Designing a minibinder for a lotus phytocyanin domain protein

An isoleucine on one of the target's strands stands out at this site, offering a binder both a greasy side chain and a backbone to hydrogen bond with. The target is a phytocyanin domain-containing protein from Nelumbo nucifera, and the binder has 76 residues. All structures and binding outcomes here are computed, not measured.

Target: MAKTQIYLFLFAVMGCILMSPSSSTFIHVVGGSFGWGIPDNTTFYQDWAKPRTFGVGDKLVFLYRTGVHDVLEVSQKDFKACTQNNVTAMHFAGPTILELTEPGDHYYYCGVGAHCEAGQKLKITVCNKLGSSGHHSHN

Starting binder: RRRRRRDDDDEEEEISEPEAPDLEDLYQDNVSFDEVYSAVPSGFSKDDLIALFRGYYRNNPDAGPDDFIAFLRSLA

Co-folded model of the target and the binder:
Amino acid sequence: MAKTQIYLFLFAVMGCILMSPSSSTFIHVVGGSFGWGIPDNTTFYQDWAKPRTFGVGDKLVFLYRTGVHDVLEVSQKDFKACTQNNVTAMHFAGPTILELTEPGDHYYYCGVGAHCEAGQKLKITVCNKLGSSGHHSHN
Amino acid sequence: RRRRRRDDDDEEEEISEPEAPDLEDLYQDNVSFDEVYSAVPSGFSKDDLIALFRGYYRNNPDAGPDDFIAFLRSLA
């Protein structure tokens, strides 16, 4: 029953606007218990992301061993093509913990070998949070 | 005759013991669970904590509970 209430709550908050519980920030574990790796199917990370709401001030946790994977932040064009023409940030130490500081679409993939092409890639849409984000700062 | 392999080794020498139990196994040791729970920063759901535990341990199989607690604290 309690988990059902939690799931209904998460399910009902598809909009970017109303999902600010009184807590400040959420921490999202990318891929859940699977973590950050080569998935069995190319939709795995999109399916993980789809029921979630991401807001400014939230954190993403990419769980992997250093040297096995990485996390590149890229443009939409590079995300679709698994290319590295306009990489905005590179993270090579696992686990990688990122704070979401800008609203809008954000694109990540693993730049190791053909991992991106195999589906190790994630797109999220980050919303502005109301309320407590006034305390947070970023650079 | 003893074509039998020794009764040692293969499994007993798996010393790192897959220490990737479910979070429910961690709950059986309430001291460890209380320390884990008190280290959790705000903003985690219980499902996300379970996912974090399993994913961390899969990628750090030699880690102990104190290592996970330190990792949780670093997320704050």

That isoleucine, target I27, meets binder loop residues P41, G43 and F44. The binder's third helix runs past target V29, the G32 to F34 loop and L63 to R65, while its fourth reaches target L63, P95 and I97. Each mutant is made from the best design so far, the baseline, and compared with it.

1. Is F44Y predicted to outperform the baseline at binding? No, it underperforms. Binder F44 rests against target I27, but with tyrosine the complex cannot be modelled confidently. The added hydroxyl may be unwelcome in these nonpolar surroundings.

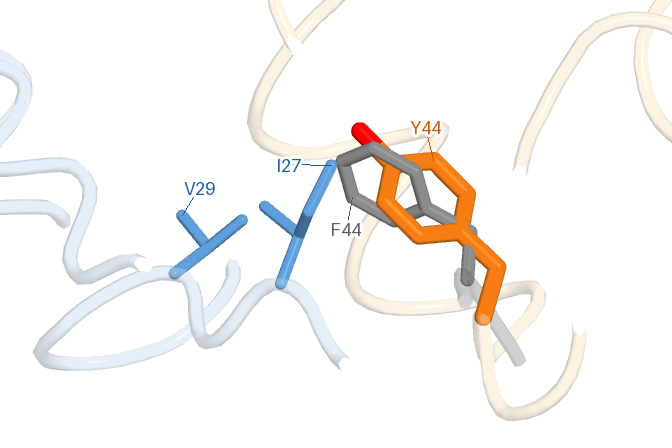
F44Y near target I27 and V29, with the old side chain gray, the new one orange and target residues blue. Each close-up shows one of several predicted models, with close polar atoms joined by dashes; the discussion ignores those that don't recur across predictions.

2. Where does N59V rank in predicted binding? Far above the baseline, which it now becomes. In the third helix, asparagine hydrogen bonds to the backbone of target L63 and leans on Y64 and R65. Valine gives up the bond but keeps the other contacts, and binder D48 gains a hydrogen bond to the backbone of target V29. A nonpolar group, cheaper to strip of water, probably suits the tyrosine ring and arginine stem better.

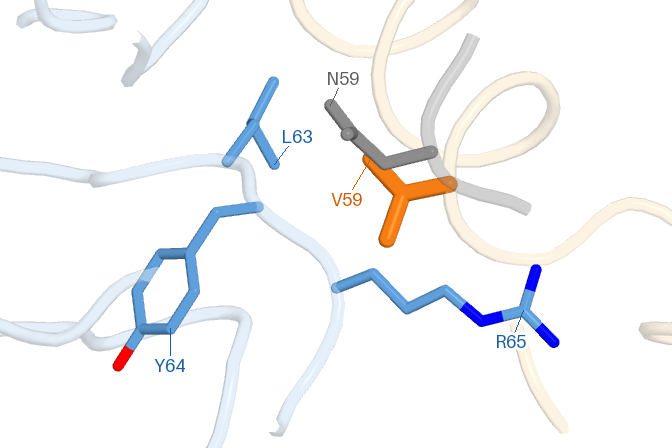
N59V with target L63, Y64 and R65.

3. True or false: L52A costs the binder some predicted binding. False; it gains, and the replacement is kept. Leucine in the third helix presses against target V29 and L63, which alanine only grazes, while binder L75 now reaches target V61. The smaller side chain may let the surrounding surfaces settle together.

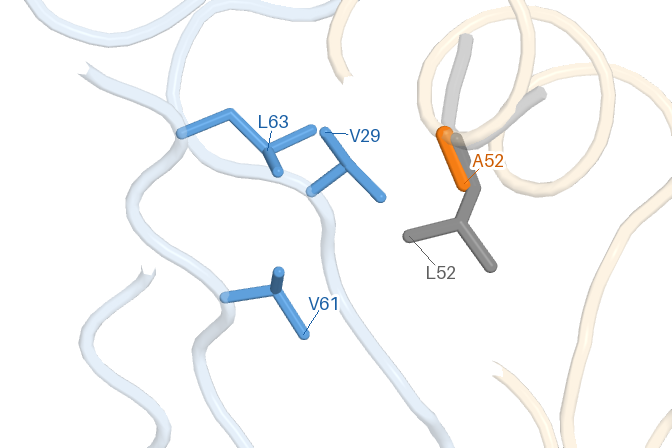
L52A with target V29, V61 and L63.

4. Would R58K+I69L make the binder better? Probably not; it looks worse in the prediction. Binder R58 hydrogen bonds to the backbone of target S33 and F34, whereas lysine keeps only the F34 bond, and the binder sits differently. Position 69, in the fourth helix, makes no lasting target contact either way. This pair cannot show which replacement is responsible.

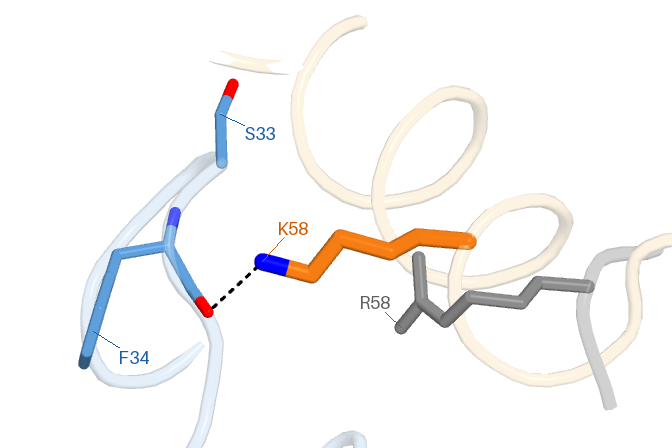
R58K with target S33 and F34, the old binder overlaid on the new pose.

5. Does G43E beat the baseline in modelled binding? No, it falls short. Glutamate preserves glycine's backbone hydrogen bond with target I27 and adds contacts with T25, F26 and I27. Binder F44 also reaches target V29, but binder A76 loses its backbone bond to target K59. Bringing a charge against this partly greasy edge may cost more than the contacts repay.

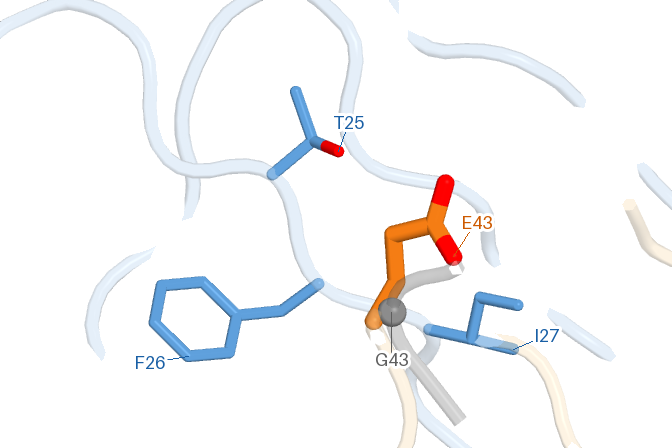
G43E with target T25, F26 and I27.

6. How should G43Q be ranked for expected binding? Below the baseline. Neutral glutamine touches the same target residues as glutamate and also keeps the backbone bond, so charge alone cannot explain both losses. The loop may need glycine's flexibility, or lack comfortable room for a long polar side chain.

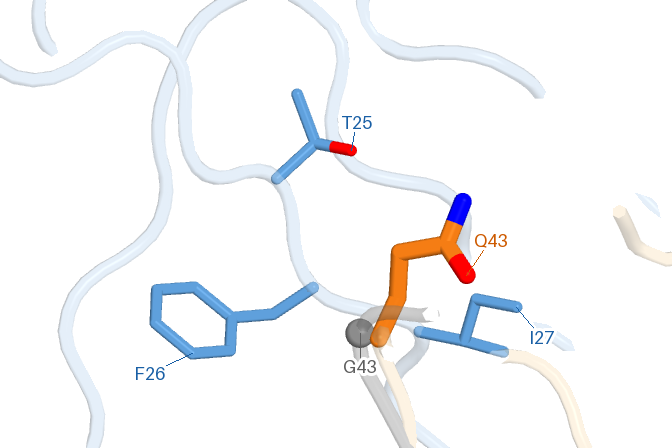
G43Q with target T25, F26 and I27.

7. True or false: D7R weakens predicted binding. False; binding is retained at about the same level. Neither charge at this binder loop position engages the target steadily. Binder R54 picks up a contact with target S33, to no evident benefit, and the baseline stands.

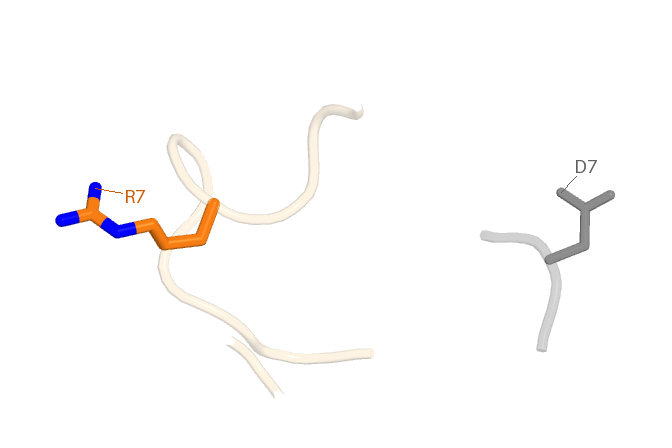
D7R, the old binder overlaid on the new pose, with no target residue near enough to draw.

8. Would D9E+F44Y improve the binder? Probably not; predicted binding is far worse. Binder D9 lies in a loop with no regular target contact, and F44 lies against target I27. The mutant yields no reliable arrangement to inspect. Tyrosine is the natural suspect, having hurt alone, though D9E may contribute.

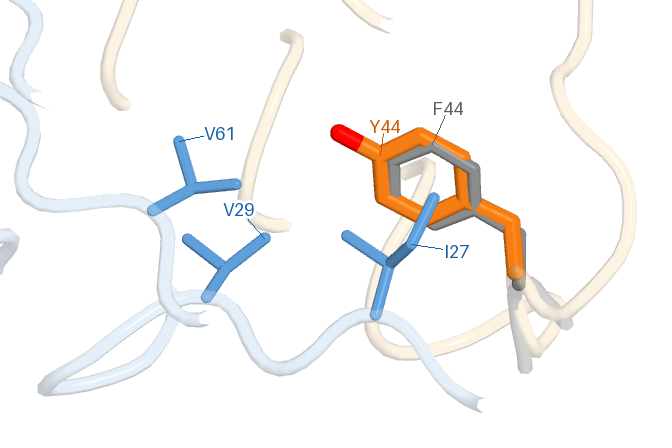
F44Y with target I27, V29 and V61.

9. Is A51H expected to outperform the baseline? No, it underperforms by a wide margin. Alanine in the third helix fits against target V29 and G32. Histidine keeps G32 and hydrogen bonds to S33 but leaves V29. Despite new contacts from binder F44, R54 and R58, binder D48 loses target H28 and its bond to the V29 backbone, and R58 loses its bond to the S33 backbone. The ring seems too bulky for so close an approach.

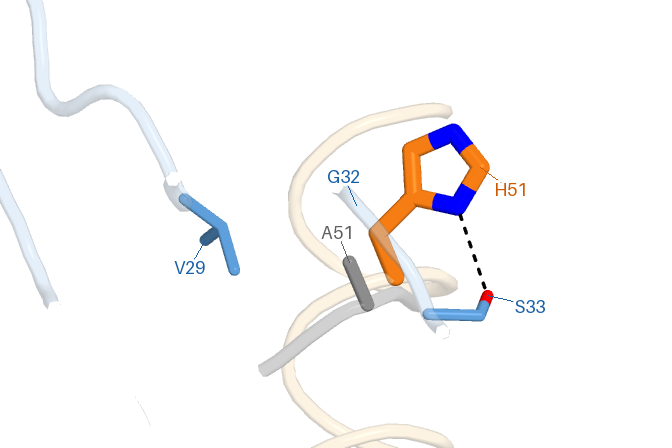
A51H with target V29, G32 and S33.

10. Where does D7R+F44I rank in computed binding? Above the baseline, and both replacements carry forward. Binder R7 stays clear of the target, while I44 takes over phenylalanine's contact with target I27. The binder repositions, and its D48 gains contact with target V29. Since D7R alone changed little, F44I probably supplies the gain, a compact aliphatic group fitting better than either aromatic ring.

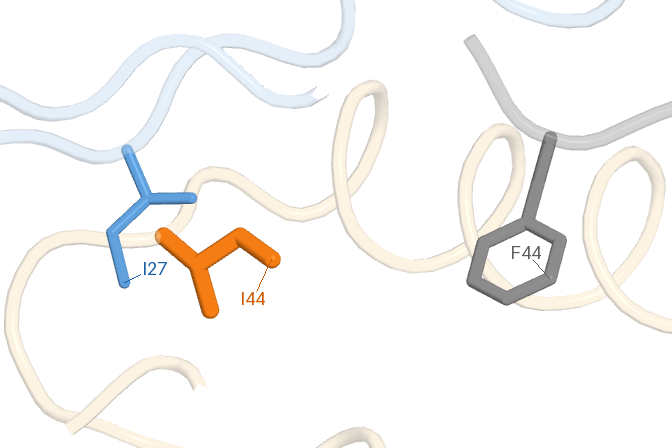
F44I with target I27, the old binder overlaid on the new pose.

11. True or false: E11V sacrifices predicted binding. False; it is about unchanged. The binder's placement alters, but neither glutamate nor valine in this loop holds on to the target, so the extra hydrophobicity has no evident partner. The baseline stays.

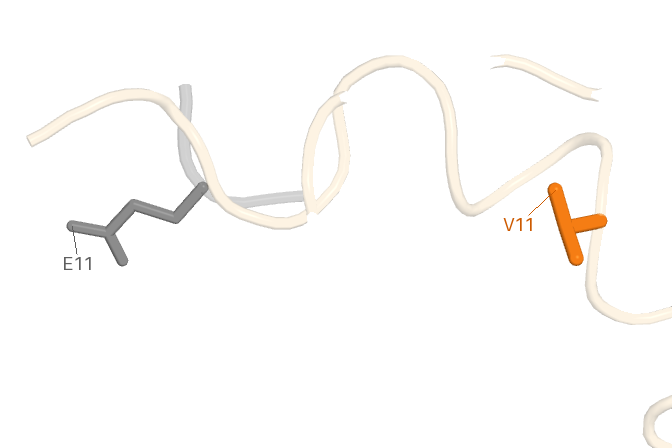
E11V, the old binder overlaid on the new pose, with no target residue within drawing range.

12. Would R58K alone make a better binder? Probably not; predicted binding looks unchanged, and arginine stays. It lies against target F34 and bonds to the backbone of S33 and F34, whereas lysine merely brushes both as the binder moves. The contacts do not explain why this costs so little. The result casts suspicion on I69L in the earlier pair, although the baseline has since changed.

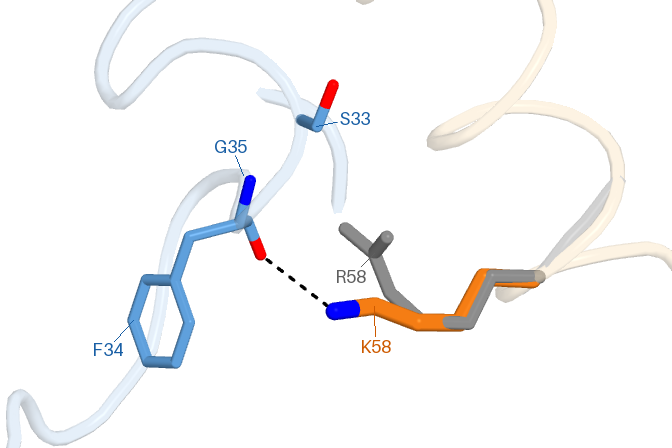
R58K with target S33, F34 and G35.

13. Does S45T outperform the baseline in predicted binding? No, they perform alike, and serine remains. The binder sits somewhat differently, but neither residue at this loop position has a consistent target partner for its hydroxyl or the added methyl.

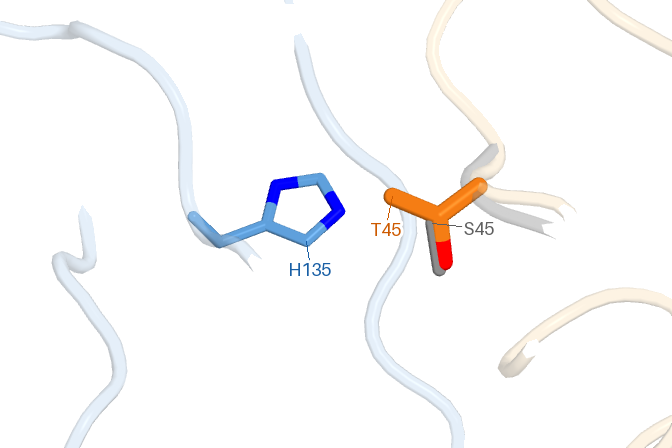
S45T with target H135.

14. How does K46R rank for modelled binding? Level with the baseline, so it is not adopted. This third-helix position keeps its positive charge and, although the binder's placement changes, still forms no persistent target contact.

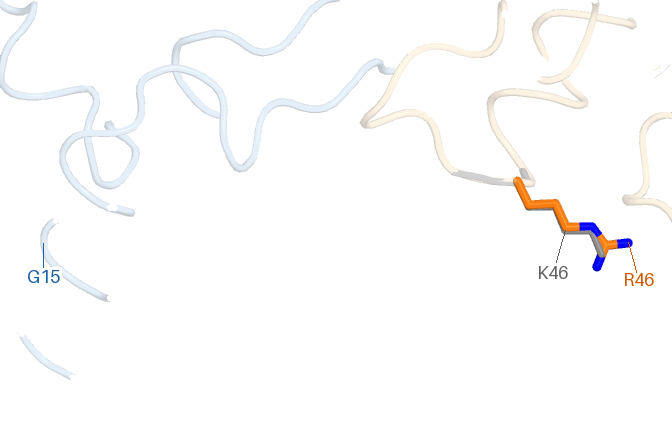
K46R with target G15.

15. True or false: L23V+A52R loses predicted binding. True, and the loss is large. Binder L23, in the first helix, has no stable target contact, while A52 just skims target V29 and L63. No trustworthy complex emerges for the mutant. A long, charged arginine plausibly clashes where even leucine did worse than alanine, but L23V could also disturb the binder's fold.

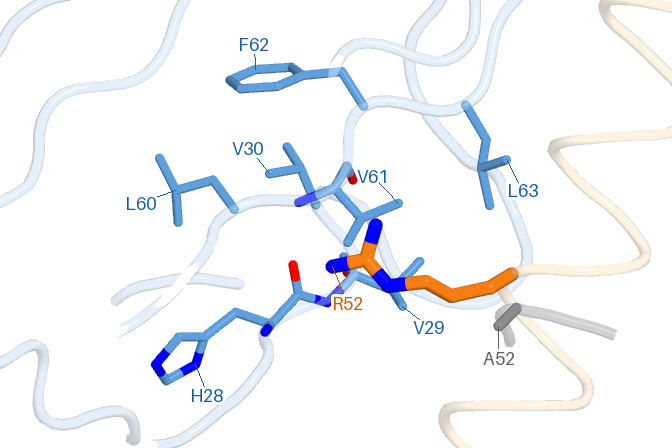
A52R with target H28, V29, V30, L60, V61, F62 and L63, the mutant overlaid on the earlier design's pose.

16. Would F71Y make the binder better? Probably not; it looks far worse in the prediction. Both rings, on the fourth helix, lie against target L63 and P95. With tyrosine the binder moves, its R54 gains target S33, and its L75 loses target I27. The hydroxyl probably fits this hydrophobic patch poorly.

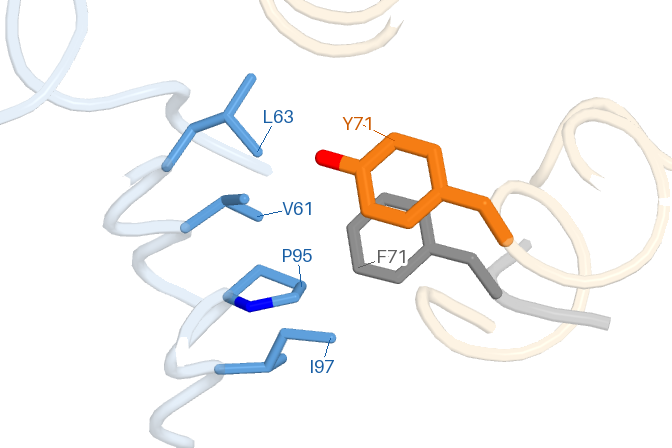
F71Y with target V61, L63, P95 and I97.

The best design overall is mutant 10, carrying D7R+F44I+L52A+N59V. Its interface is modelled confidently, and its predicted binding is far better than the starting binder's.

Final binder: RRRRRRRDDDEEEEISEPEAPDLEDLYQDNVSFDEVYSAVPSGISKDDLIAAFRGYYRVNPDAGPDDFIAFLRSLA

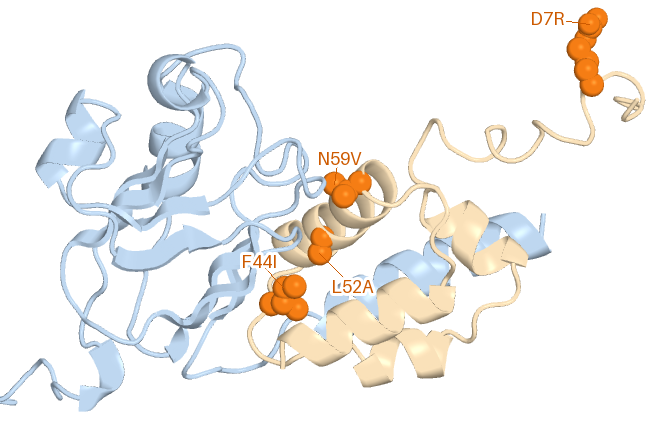
The final complex, with the target pale blue, the binder pale orange and side chains that differ from the start as orange spheres.

For this target, the predictions favor a close, largely nonpolar fit. Binder position 44 does best with isoleucine against target I27, 59 with valine against target Y64 and R65, and 71 with phenylalanine against target L63 and P95. Small residues are favored where the chains approach closely: glycine at binder 43, bonded to the target I27 backbone, and alanine at 51 and 52, near target V29.

The model also uses binder contacts that were never varied: P41 against target I27, L75 against target I27, V61 and I97, backbone bonds from L75 and A76 to target K59, and D48 bonded to the target V29 backbone and salt-bridged to target R52. Binder 58 tolerates arginine or lysine, and the replacements at 7, 11, 45 and 46 matter little. The predictions argue against tyrosine at 44 or 71, long polar side chains at 43, and bulk at 51 or 52, even when it brings extra contacts.